User: A tyrosine on one of the target's helices stands out in a site lined mostly with leucine, valine and isoleucine. The target is a carboxymuconolactone decarboxylase-like domain-containing protein from the Bacteroidota/Chlorobiota group.

Target sequence: MCRQLKRKALPPEFFSEVLLHLTLFLGYPTVLEALGVLSHSVGHRLRSPSLAPRGRSTVKKGRALFRSVYGKQTHRVLLNLDRLHPGLATHILDEAYGRIMSRGGIDFSEREIVNVVILFIQGYRKQLYSHLRGALRSGVQRVELANVLRYTGSLSSLDAKSVIRILEKINARGAPRPF

Starting 63-residue minibinder: MDKDKVEVMILFIYGLSEAPKSEDSSEFTREVVEFVLKEEKKVDTVKELRDKLLDFLKKRLAQ

How does this binder sit?

Reply: Its first helix lies along a hydrophobic surface that includes that tyrosine, the target's Y151. Its second helix meets the target around E33 and V37. The structures and binding effects here come from a prediction model, so they are presumably sensible estimates, but none is a measurement.

User: What does L11F do in the binder's first helix?

Reply: The variant ranks worse than the start. Leucine rests against the target's Y151 and L155, whereas phenylalanine keeps only L155, and the neighboring binder I10 loses the target's V117. The rigid ring probably fits less well than a branched chain.

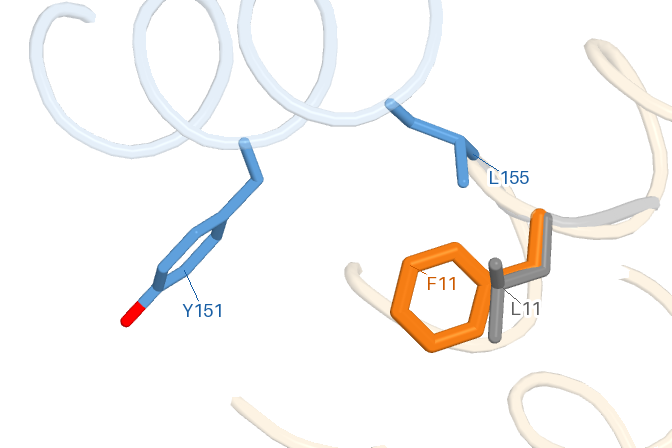
L11F beside the target's Y151 and L155, with the old side chain gray, the new one orange and target residues blue. These views use one predicted model apiece and draw its polar contacts as dashes; the text goes by what most predictions agree on, which may be fewer bonds.

User: What about E7L/I13M/V33W, across the first two helices?

Reply: It ranks far worse, and the model cannot place it reliably. In the start, binder E7 touches the target's Y151, I13 nestles among L22, V114, V117 and I118, and V33 meets A34, V37 and L38. Tryptophan may be too bulky there, or methionine the wrong shape, but their effects cannot be separated.

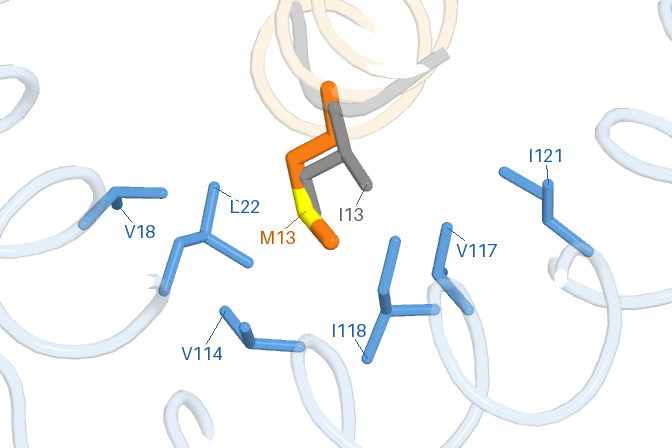
I13M with the target's V18, L22, V114, V117, I118 and I121.

User: And R50K, in the third helix?

Reply: The ranking is essentially unchanged, so the start stays. Both positively charged side chains only graze the target's Y151.

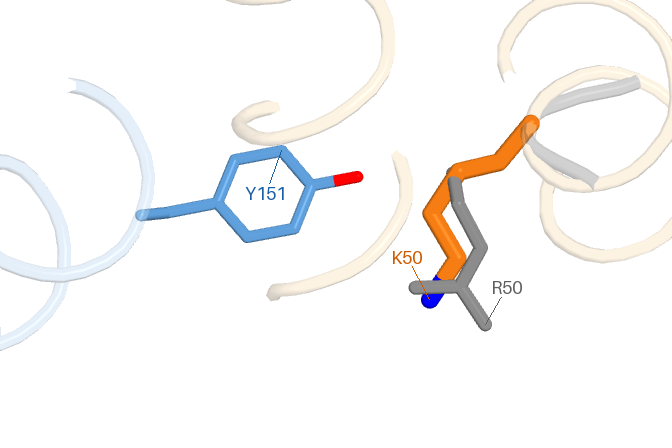
R50K near the target's Y151.

User: How does K5V/L16E/S17D fare in the first helix?

Reply: It ranks far worse, with no dependable binding arrangement. Originally, binder K5 touches the target's L10 and F14 and forms a salt bridge with E110. Binder L16 meets the target's L19, while S17 skims L26, I118 and I121. Placing acids by these nonpolar residues is plausibly costly, though no replacement is isolated.

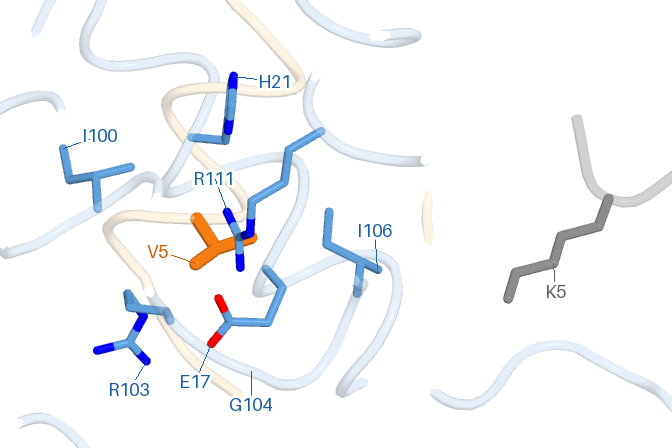
K5V, laid onto the earlier design's pose, with the target's E17, H21, I100, R103, G104, I106 and R111.

User: What happens with S17P alone?

Reply: This ranks far worse, and its placement is uncertain. The serine has only slight contact with the target, so the likelier cause is the backbone: proline lacks an amide hydrogen and may distort the first helix.

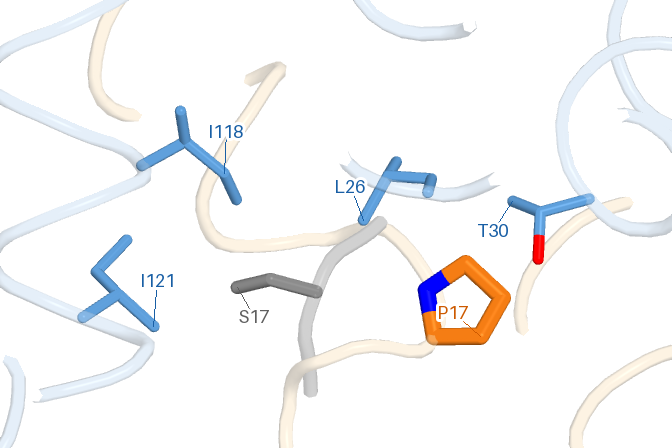
S17P with the target's L26, T30, I118 and I121.

User: And K5L?

Reply: Predicted binding stays about level, and the start is kept. Leucine holds the target's L10 and F14 but cannot form the salt bridge to E110, and binder M1 also loses some contacts. That charge pair seems dispensable.

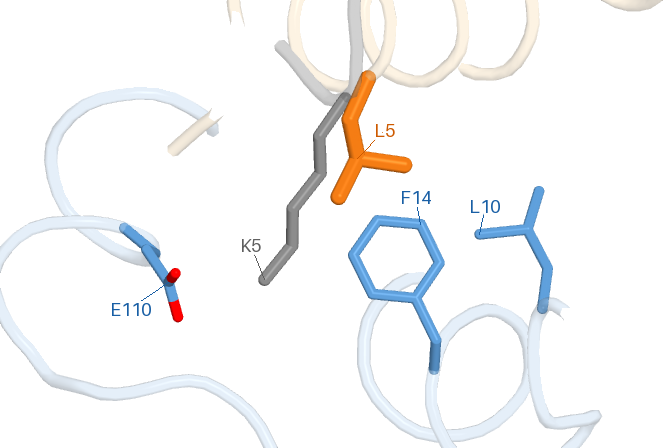
K5L with the target's L10, F14 and E110.

User: What does E18D do, farther along that helix?

Reply: It is expected to hurt. Glutamate just reaches the target's I121, while the shorter aspartate makes no lasting contact. So small a loss hardly explains the result, and aspartate's lower helix propensity may contribute.

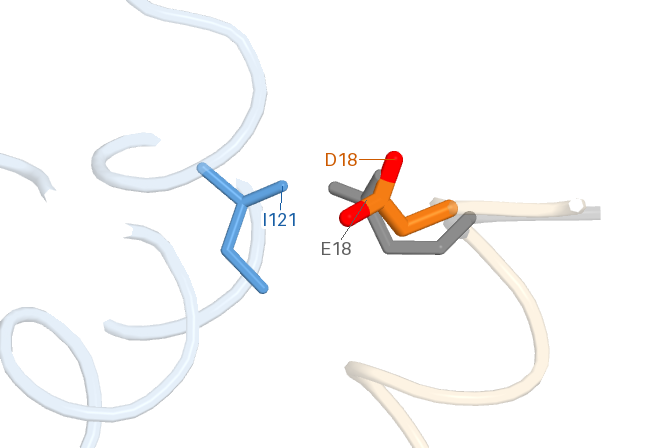
E18D near the target's I121.

User: What about F12N, in the middle of the first helix?

Reply: The variant is predicted to bind more weakly. Phenylalanine spans the target's F15, V18 and L19, but asparagine retains only F15. On the second helix, binder S26 gains a hydrogen bond to the target's E33, and T29 gains T30 and E33. These apparently do not compensate for a polar amide on a greasy patch.

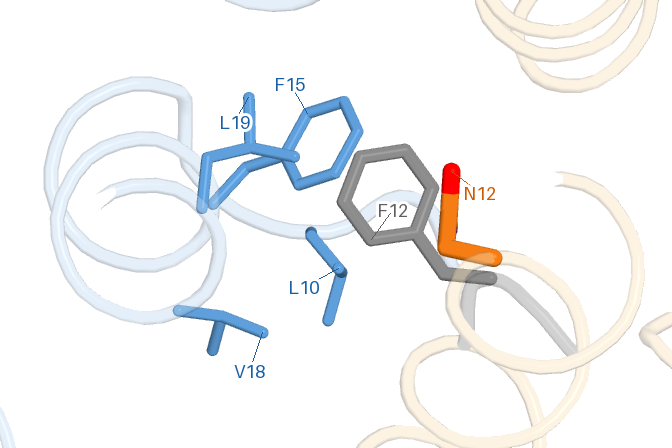
F12N with the target's L10, F15, V18 and L19.

User: And F12I at the same position?

Reply: It ranks far better and becomes the best design so far. Isoleucine also touches only the target's F15, and binder K5 loses its salt bridge. The gains at binder S26 and T29 match those with asparagine, so they cannot alone explain the result. A reasonable inference is that this position suits a side chain that is both compact and nonpolar.

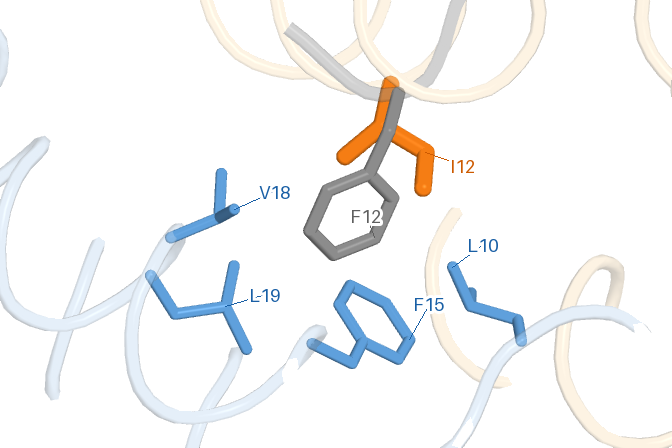
F12I with the target's L10, F15, V18 and L19.

User: On that design, what does K3P/I12F/L61K do?

Reply: It ranks worse, so I12 stays. Phenylalanine regains the target's V18 and L19, but binder V33 and V36 lose the target's F15. Binder positions 3 and 61 have no persistent target contact before or after. The result agrees with a preference for isoleucine, although the other replacements could affect the fold.

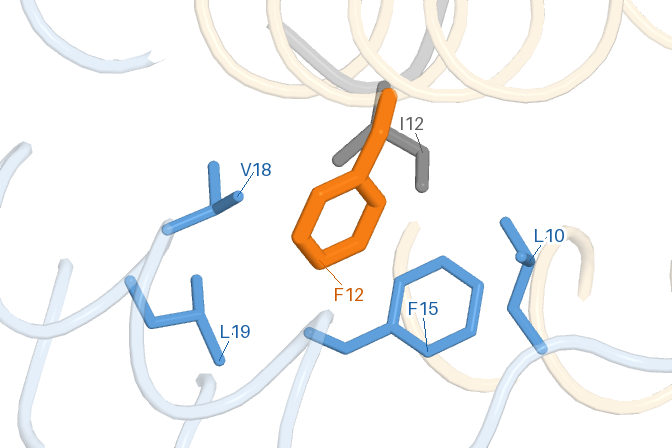
I12F with the target's L10, F15, V18 and L19.

User: How about S26A/R30K/R50K, in the second and third helices?

Reply: Together they are expected to help, and this variant becomes the best design so far. Alanine gives up serine's hydrogen bond to the target's E33 but still touches it. Binder K30, like arginine, forms a salt bridge with E33 and leans on V37. Binder K50 still skims the target's Y151, and L49 gains A9. Alanine may steady the helix, but no single replacement can take the credit.

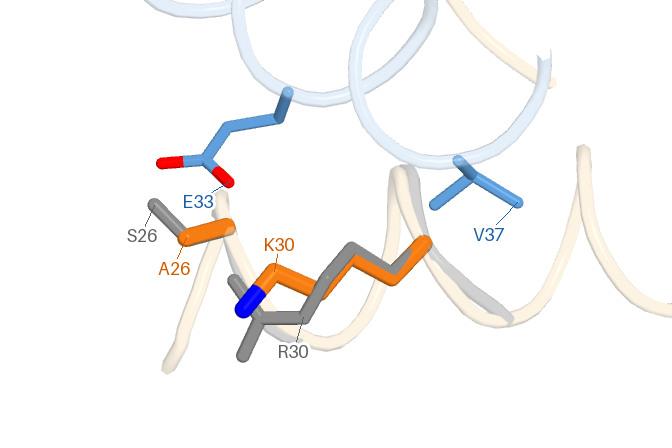
R30K and S26A with the target's E33 and V37.

User: What follows from V8I/A26S/K50R?

Reply: This ranks far worse than the best design so far. Binder position 8 only brushes the target's L10 with either side chain, S26 recovers its hydrogen bond to the target's E33, and R50 remains marginal at Y151. The contacts do not explain the drop, though they show that an added hydrogen bond is no guarantee of improvement.

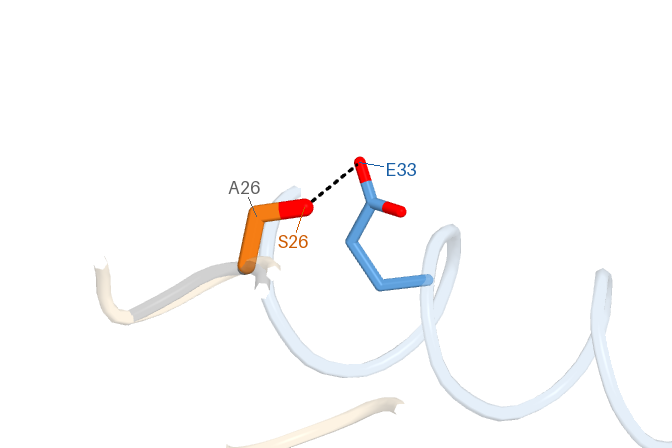
A26S beside the target's E33.

User: And E7R/E23P/E40L?

Reply: The ranking hardly moves, and these replacements are not carried forward. Binder R7 touches the target's Y151 as glutamate does, while position 23, in a loop, stays clear of the target. Binder L40 loses glutamate's contacts with the target's K8, A9 and L10, including a hydrogen bond to the A9 backbone. Binder K5 regains its salt bridge as K30 loses its own, so gains and losses may cancel.

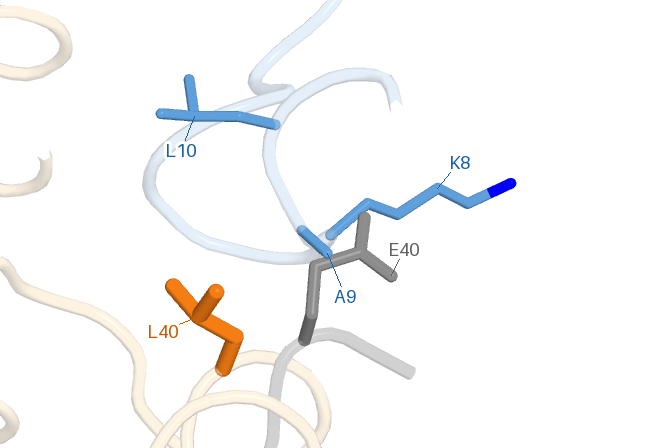
E40L with the target's K8, A9 and L10.

User: What does V6I do, early in the first helix?

Reply: It is predicted to bind about as tightly, and valine stays. Valine lightly touches the target's I113 and V148, whereas isoleucine lies against E144. An extra carbon next to an acidic residue seems to offer little.

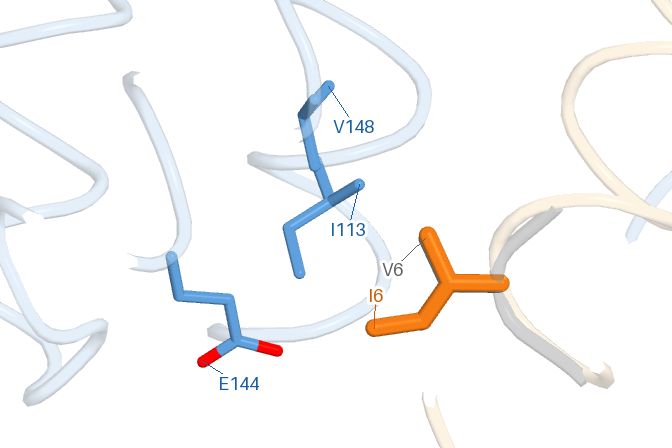
V6I with the target's I113, E144 and V148.

User: What about I10V/L11K/K30N?

Reply: It ranks far worse, and the model finds no convincing way to seat it. In the best design so far, binder I10 sits among the target's V117, V148, Y151 and T152, L11 meets Y151 and L155, and K30 pairs with E33. Valine could leave a gap, lysine brings charge to a nonpolar surface, and asparagine cannot form the salt bridge. Any of these may contribute.

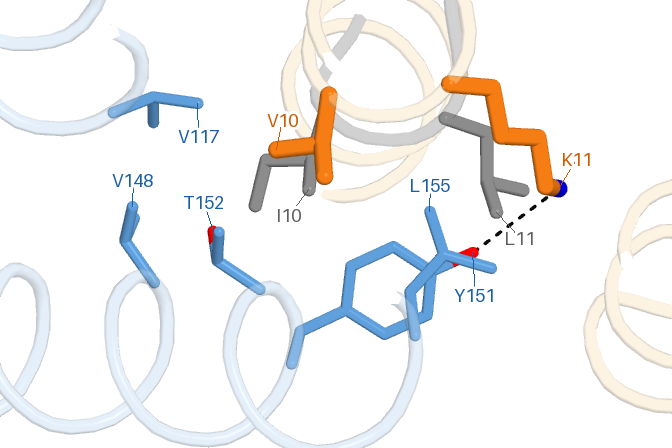
I10V and L11K with the target's V117, V148, Y151, T152 and L155.

User: Which design is best overall?

Reply: The one carrying F12I/S26A/R30K/R50K, which ranks far better than the start and has a confidently predicted interface.

Final sequence: MDKDKVEVMILIIYGLSEAPKSEDSAEFTKEVVEFVLKEEKKVDTVKELKDKLLDFLKKRLAQ

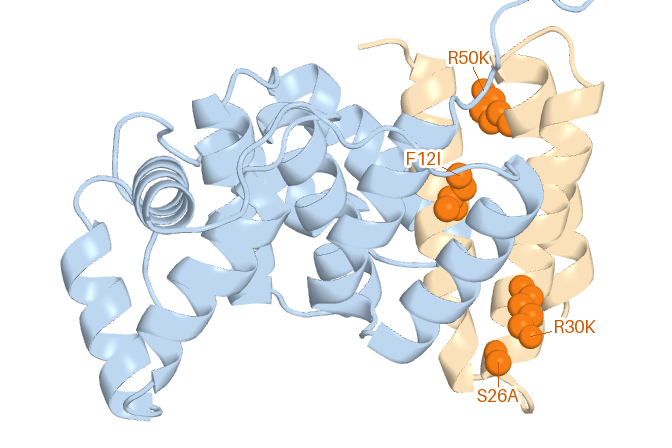
The final complex, with the target pale blue, the binder pale orange and side chains that differ from the start as orange spheres.

User: What does this target want from a binder?

Reply: The predictions favor a hydrophobic face on the first helix. Binder M9, I10 and I13 cover the target's surface around V114 and V117, while L11 and Y14 meet L155, with Y14 hydrogen-bonding to its backbone. Several of these are never varied alone, so their importance is inferred from contacts. The clearest preferences are isoleucine over phenylalanine or asparagine at binder position 12, facing the target's F15, and leucine over phenylalanine at position 11.

On the second helix, nonpolar binder V33, V36 and L37 gather around the target's F15. Binder A26 and the positively charged K30, favored as part of a set, face the target's E33. Binder positions 5, 6 and 50 tolerate the single replacements tried. The predictions argue against proline at binder position 17, aspartate at 18 and, less certainly, new charges against the target's hydrophobic surface.